Mutating an antibody Fv against a cupin barrel protein

A lysine in a loop marks the site studied here on the Cupin 2 conserved barrel domain-containing protein from Pseudomonadota. The starting antibody surrounded it with two aromatic rings, an aspartate and part of CDR-H3.

Target sequence: MTMRIHVHAELAGDYDLRDLDTFRLDGAHEIKTGIVRIAKGTRSPAAGLRALADHEIGYVVSGKVRVETEAGVLDVSCGDTLIASPDIPHATTALEDTVIFFALAIRCKVE

Starting Fv: VH: QVQLQQSGTELVMPGASVKMSCKASGYNVTKYFMHWVKQRPGQGLEWIGSIFFRFREASHNEKFKGKATLTVDESSSTAYMQLSSLTSEDSAVYFCSRLVAGPYGKDYWGQGTSVTVSS VL: DIVLTQSPAILSVSPGERVSFSCRASQNIGDFLHWYQQRTNESPRLIIKYANTLESGIPSRFSGSGSGTDFTLSINSVESEDIADYYCQQNWNEPRTFGGGTKLELK

Binder residues are labelled VH or VL and numbered sequentially along each chain. Each round added mutations to the template, the best design so far. All structures and effects came from computational prediction of the interface, and none was measured.

1. VH F33->W, VH F52->I and VL F32->S greatly reduced predicted binding. In the template, the two VH rings lay against target D14 and Y15, respectively, while VL F32 covered target K40 (the loop lysine), G41 and L95. The variant could not be placed reliably, perhaps because three packing surfaces changed together.

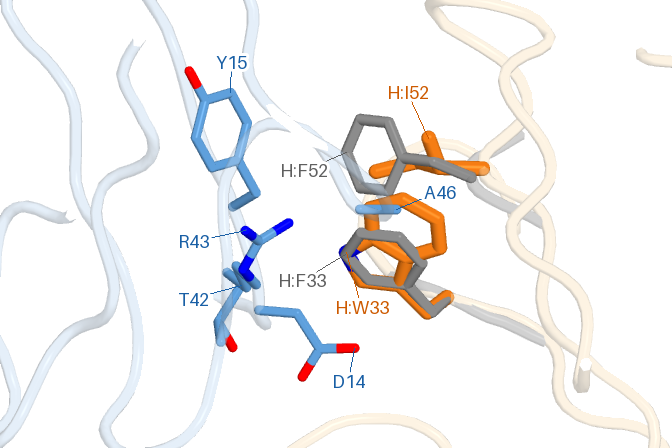
VH F33->W and F52->I are laid onto the template pose near target D14 and Y15, with old side chains gray, new ones orange and target residues blue. Each close-up shows one of several predicted models, with close polar atoms joined by dashes; the discussion ignores those that don't recur across predictions.

2. VH K31->M, VH G102->W and VL W92->V were predicted to diminish binding sharply. Methionine could not keep the salt bridge from VH K31 to target D16, and valine offered less surface to target R66 and L95. Tryptophan added bulk where VH G102 had hydrogen-bonded to target K40, backbone to backbone. No dependable pose emerged.

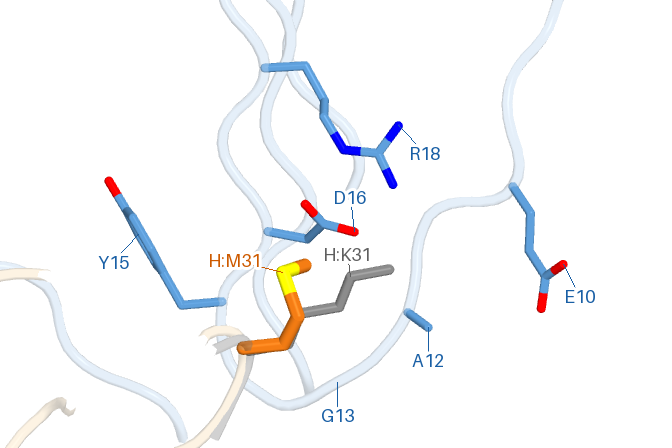
VH K31->M is overlaid on the template pose beside target D16 and R18.

3. With VH F33->A, VH A101->Y and VL N91->S, expected affinity was much reduced. The ring against target D14 was removed, and tyrosine replaced an alanine that had grazed target D14 and A39 through T42. VL N91 had only brushed target G41. Lost packing or crowding was plausible, but the new pose was uncertain.

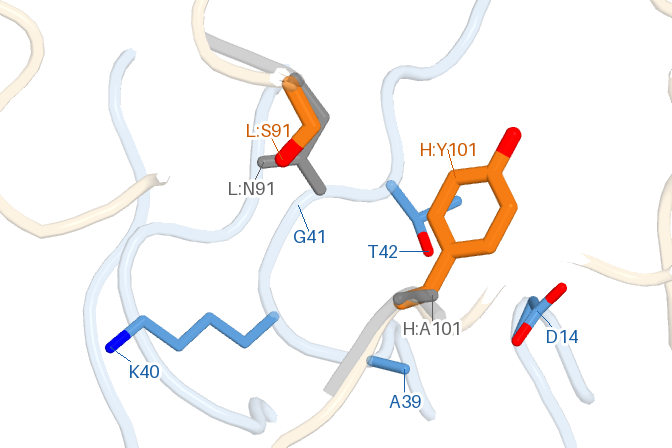
VH A101->Y and VL N91->S appear with target D14, K40 and G41.

4. VH Y104->F and VL Y50->R strongly reduced predicted binding. VH Y104 had hardly reached target D97, whereas VL Y50 had rested on target K40 and hydrogen-bonded to its backbone. Arginine may have repelled that lysine, although there was no trustworthy pose to check.

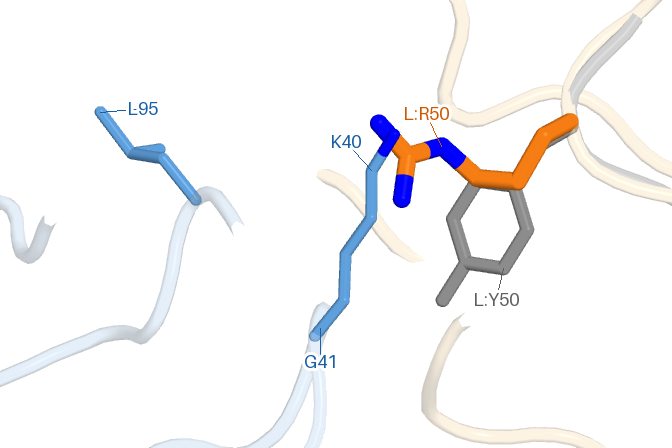
VL Y50->R is superimposed on the template pose near target K40, G41 and L95.

5. VH Y32->E, S59->W and G102->Y were expected to reduce affinity substantially. Glutamate replaced a ring lying on target G13 and D14, potentially bringing two acids together. The other mutations enlarged small residues beside target A46 and K40. The complex could not be modelled with confidence.

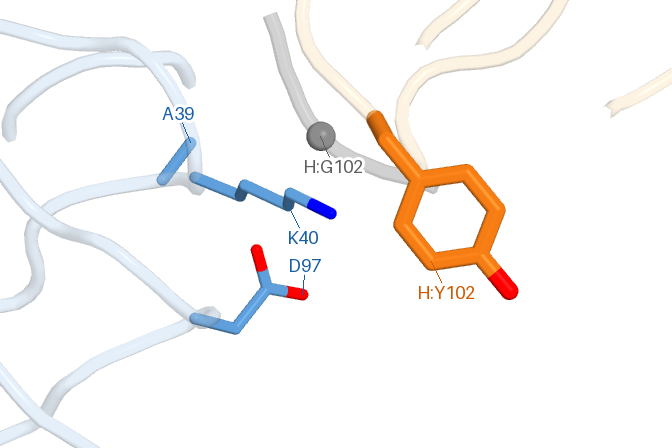
VH G102->Y is shown with target A39, K40 and D97.

6. After VH F55->G, VH G102->R and VL Y50->S, predicted binding was severely reduced. Rings that had touched target Y15 and K40 disappeared, and a positive side chain replaced the glycine beside that lysine. Any of these could explain the lack of a reliable pose.

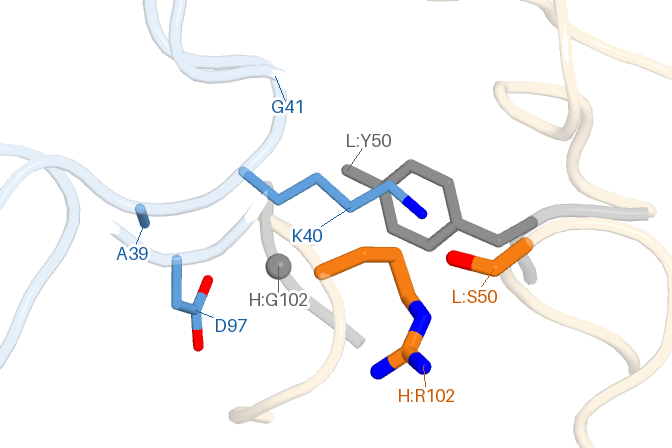
VH G102->R and VL Y50->S appear beside target K40 and D97.

7. VH Y32->G with VL Y50->W was predicted to diminish binding greatly. Glycine left no side chain to cover target G13 and D14, while tryptophan kept an aromatic ring at the position facing target K40. The pose was uncertain, and this pair alone could not separate the two effects.

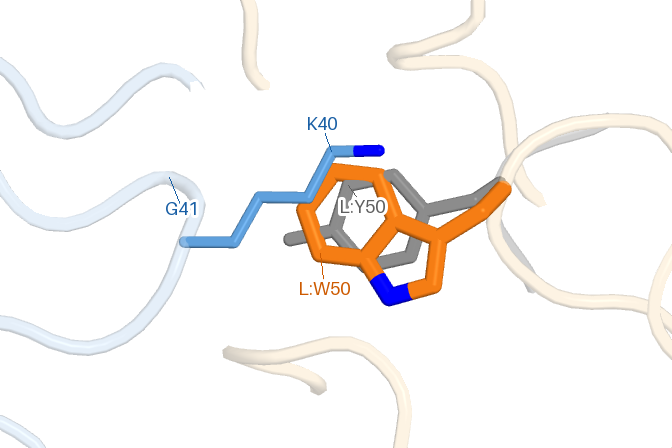
VL Y50->W is drawn with target K40 and G41.

8. VH R54->M, VL F32->Y and VL E94->R reduced predicted binding. VH M54 lost the hydrogen bond to the backbone of target L17. VL Y32 stayed against target K40 but traded packing on G41 and L95 for a bond to the L95 backbone. VL R94 bonded to the backbone of target A46 but pressed against target R43, so like charges may have offset that gain.

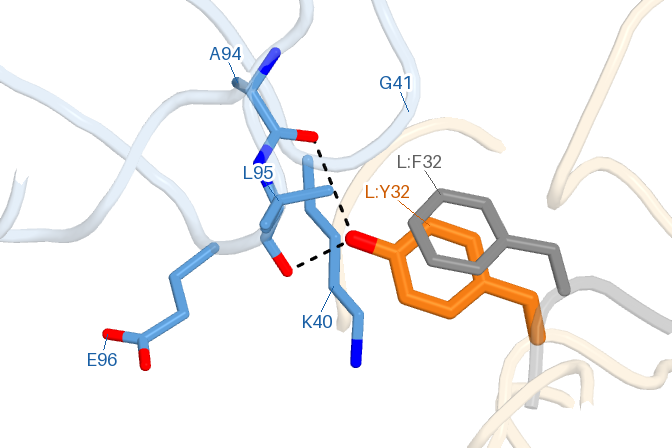
VL F32->Y is shown among target K40, G41 and L95.

9. VH Y32->N, VH S59->V and VL W92->D were expected to reduce affinity steeply. Small polar residues replaced the rings covering target G13 and D14 and target R66 and L95, while valine added a branch near target A46. Lost aromatic packing was a likely cause, though no credible pose confirmed it.

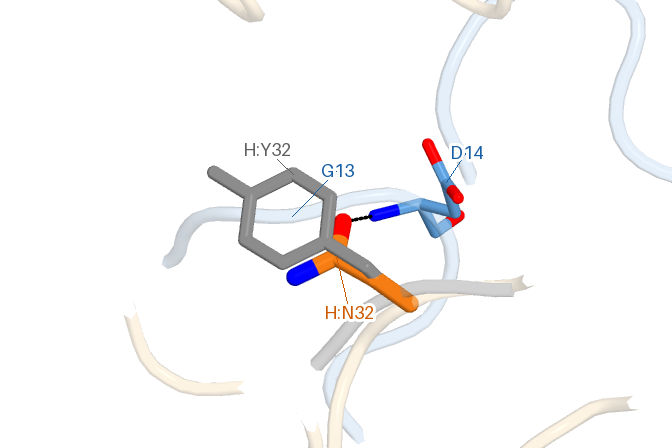
VH Y32->N appears next to target G13 and D14.

10. Combining VH A101->V with VL F32->S left predicted binding greatly reduced. As in round 1, serine removed the ring spanning target K40, G41 and L95, and the Fv had no convincing placement. The repetition suggested that this ring mattered, although valine could also have crowded CDR-H3.

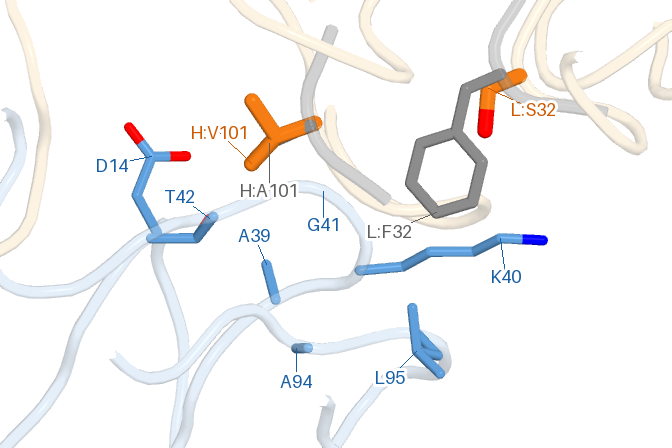
VH A101->V and VL F32->S are drawn with target D14, K40 and L95.

11. VH F33->K and G102->Y were predicted to diminish binding heavily. Lysine might seem a natural partner for target D14, but the template had met that residue through ring packing and a backbone hydrogen bond. With the glycine beside target K40 also replaced and the pose unresolved, the cause remained open.

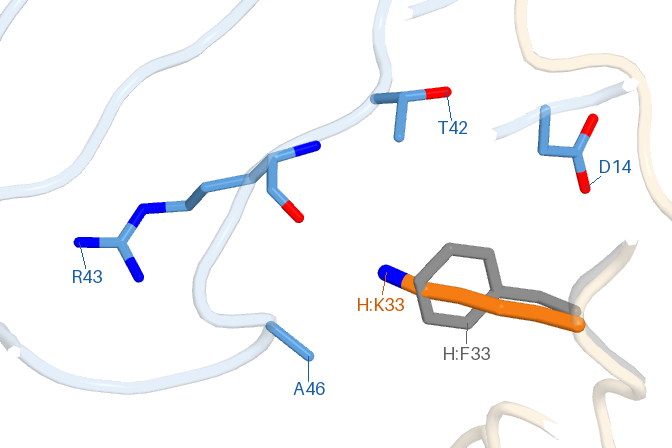
VH F33->K is laid onto the template pose near target D14 and R43.

12. VH P103->K and Y104->I improved predicted binding. VH K103 kept the packing on target K40 and added a backbone hydrogen bond to target D97, while VH I104 only skimmed target R37 and D97. Removing proline may have let CDR-H3 resettle: VH A101 now lay against target G13 and D14, while VH G102 lost its bond to target K40 and VH Y32 its packing on target D14. Both mutations entered the template.

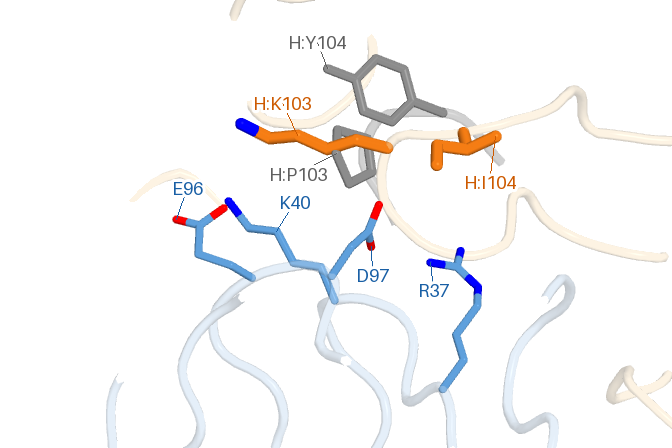
VH P103->K and Y104->I appear with target R37, K40 and D97.

13. VH R56->S, VL Y50->W and VL R96->I were predicted to boost binding and were carried forward. VL W50 rested on target K40 without tyrosine's hydrogen bond. VH Y32 and G102 regained their lost contacts, while VH A101 and K103 gave up their packing. Neither arginine nor its replacement made steady contact, so the contacts did not clearly explain the gain; less positive charge may have suited this lysine- and arginine-bearing site. Tryptophan's acceptance here cast suspicion on VH Y32->G in round 7.

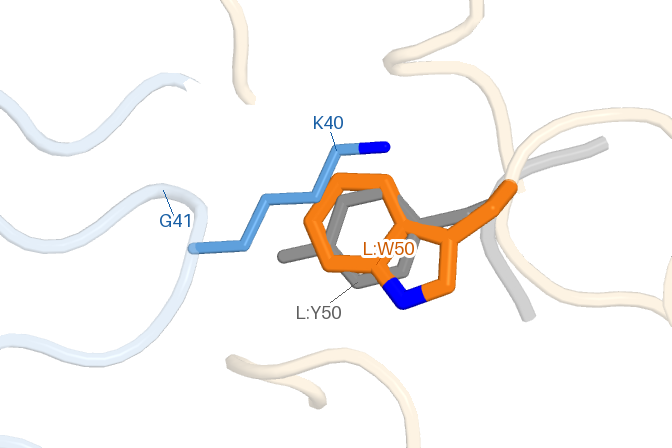
VL Y50->W is shown beside target K40 and G41.

14. With VH Y32->F, F33->H and R54->T, predicted binding was reduced. VH F32 preserved the packing on target G13 and D14. VH H33 gained a hydrogen bond to target D14 but lost the template's packing on target T42 and A46. The bonds from VH R54 to target L17 and VH K31 to target Y15 also vanished, and together these losses apparently outweighed the new bond.

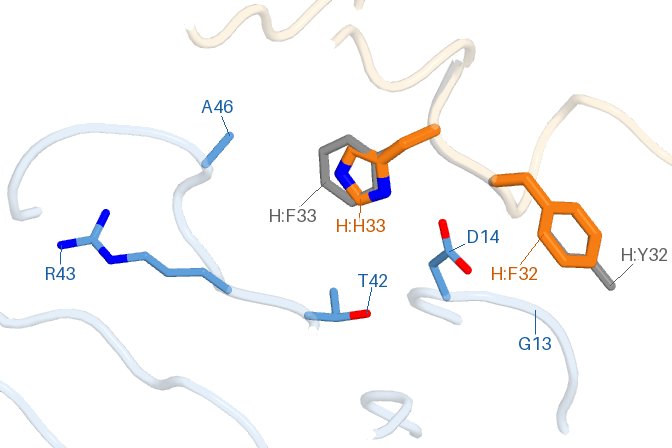
VH F33->H and Y32->F are drawn with target G13, D14, T42 and A46.

15. VH G102->V, VH K103->N and VL D31->N were expected to reduce affinity sharply. The VH positions had supplied backbone hydrogen bonds to target K40 and D97, and neutral asparagine could not reproduce the salt bridge from VL D31 to target K40. Branched valine may also have strained the loop, but the new contacts could not be modelled reliably.

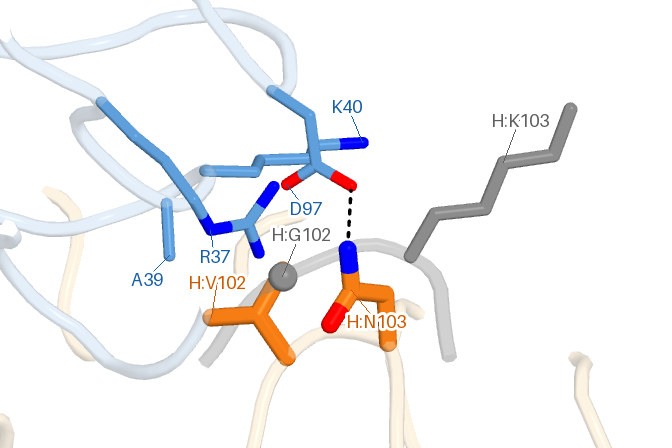
VH G102->V and K103->N appear near target K40 and D97.

16. VH F33->Y, S59->G and I104->E were expected to enhance affinity, and this variant became the template. VH Y33 kept its contacts with target D14 and T42, gave up A46 and hydrogen-bonded to the target R43 backbone, presumably through its hydroxyl. VH G59 eased away from target A46 and A47, while VL E94 settled against target R43 and A47. VH E104 had no lasting contact. The new bond was a plausible contributor, though never tested alone.

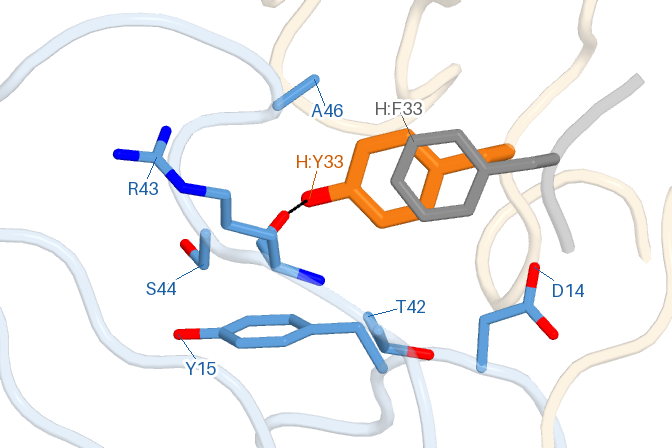
VH F33->Y is shown with target D14, T42 and R43.

17. VH K31->P, S50->G and F52->M left predicted binding essentially unchanged, so the template was kept. VH P31 lost the salt bridge to target D16 but touched target G13 and D16 and retained the backbone bonds to D14 and Y15. VH M52 still met target Y15, and VH G50, like serine, only grazed target A46. New packing between VH F55 and target L17 may have helped compensate.

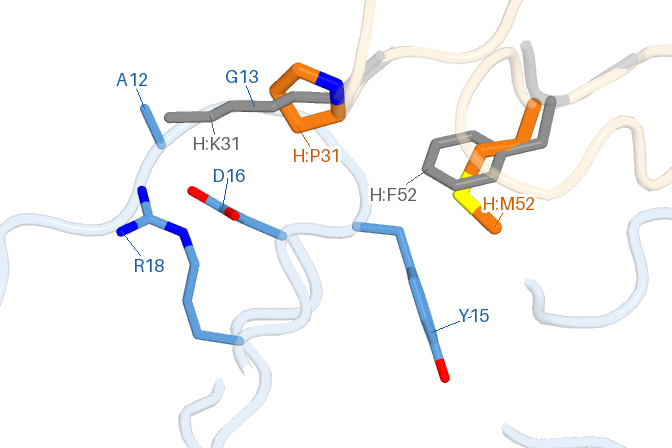
VH K31->P and F52->M appear with target G13, Y15 and D16.

The best design came from round 16, with predicted binding greatly improved over the start. It carried VH F33->Y, R56->S, S59->G, P103->K and Y104->E, together with VL Y50->W and R96->I.

Final Fv: VH: QVQLQQSGTELVMPGASVKMSCKASGYNVTKYYMHWVKQRPGQGLEWIGSIFFRFSEAGHNEKFKGKATLTVDESSSTAYMQLSSLTSEDSAVYFCSRLVAGKEGKDYWGQGTSVTVSS VL: DIVLTQSPAILSVSPGERVSFSCRASQNIGDFLHWYQQRTNESPRLIIKWANTLESGIPSRFSGSGSGTDFTLSINSVESEDIADYYCQQNWNEPITFGGGTKLELK

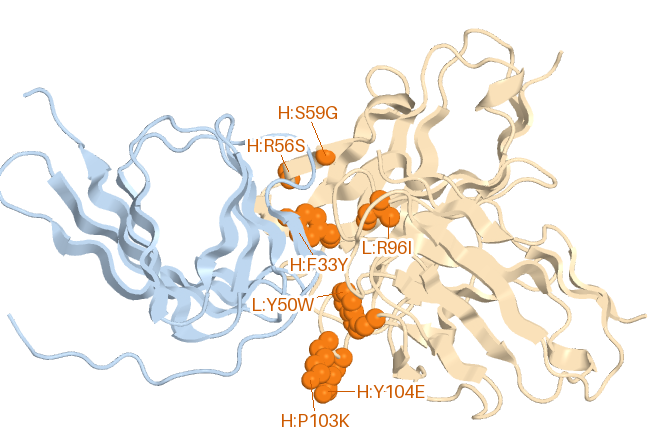
The whole final complex shows the target in pale blue, the binder in pale orange and side chains that differ from the start as orange spheres.

The predictions favored enclosing target K40 with an acid at VL 31 and aromatic rings at VL 32 and 50, with VL W92 covering nearby target R66 and L95. Around target D14, they favored rings at VH 32 and 33, with tyrosine at 33 also reaching the target R43 backbone. VH R54 bonded to the target L17 backbone, and VH E57 paired with target R50. VH 31 and 52 appeared more tolerant, provided the backbone bonds to target D14 and Y15 and the hydrophobic contact with Y15 survived.

In CDR-H3, the preferred design kept glycine at VH 102, followed by a lysine bonded to target D97. Although mutations were always tested in groups, the predictions argued against enlarging that glycine, stripping the central aromatic rings, replacing VH R54, or placing arginine directly against target K40 or R43.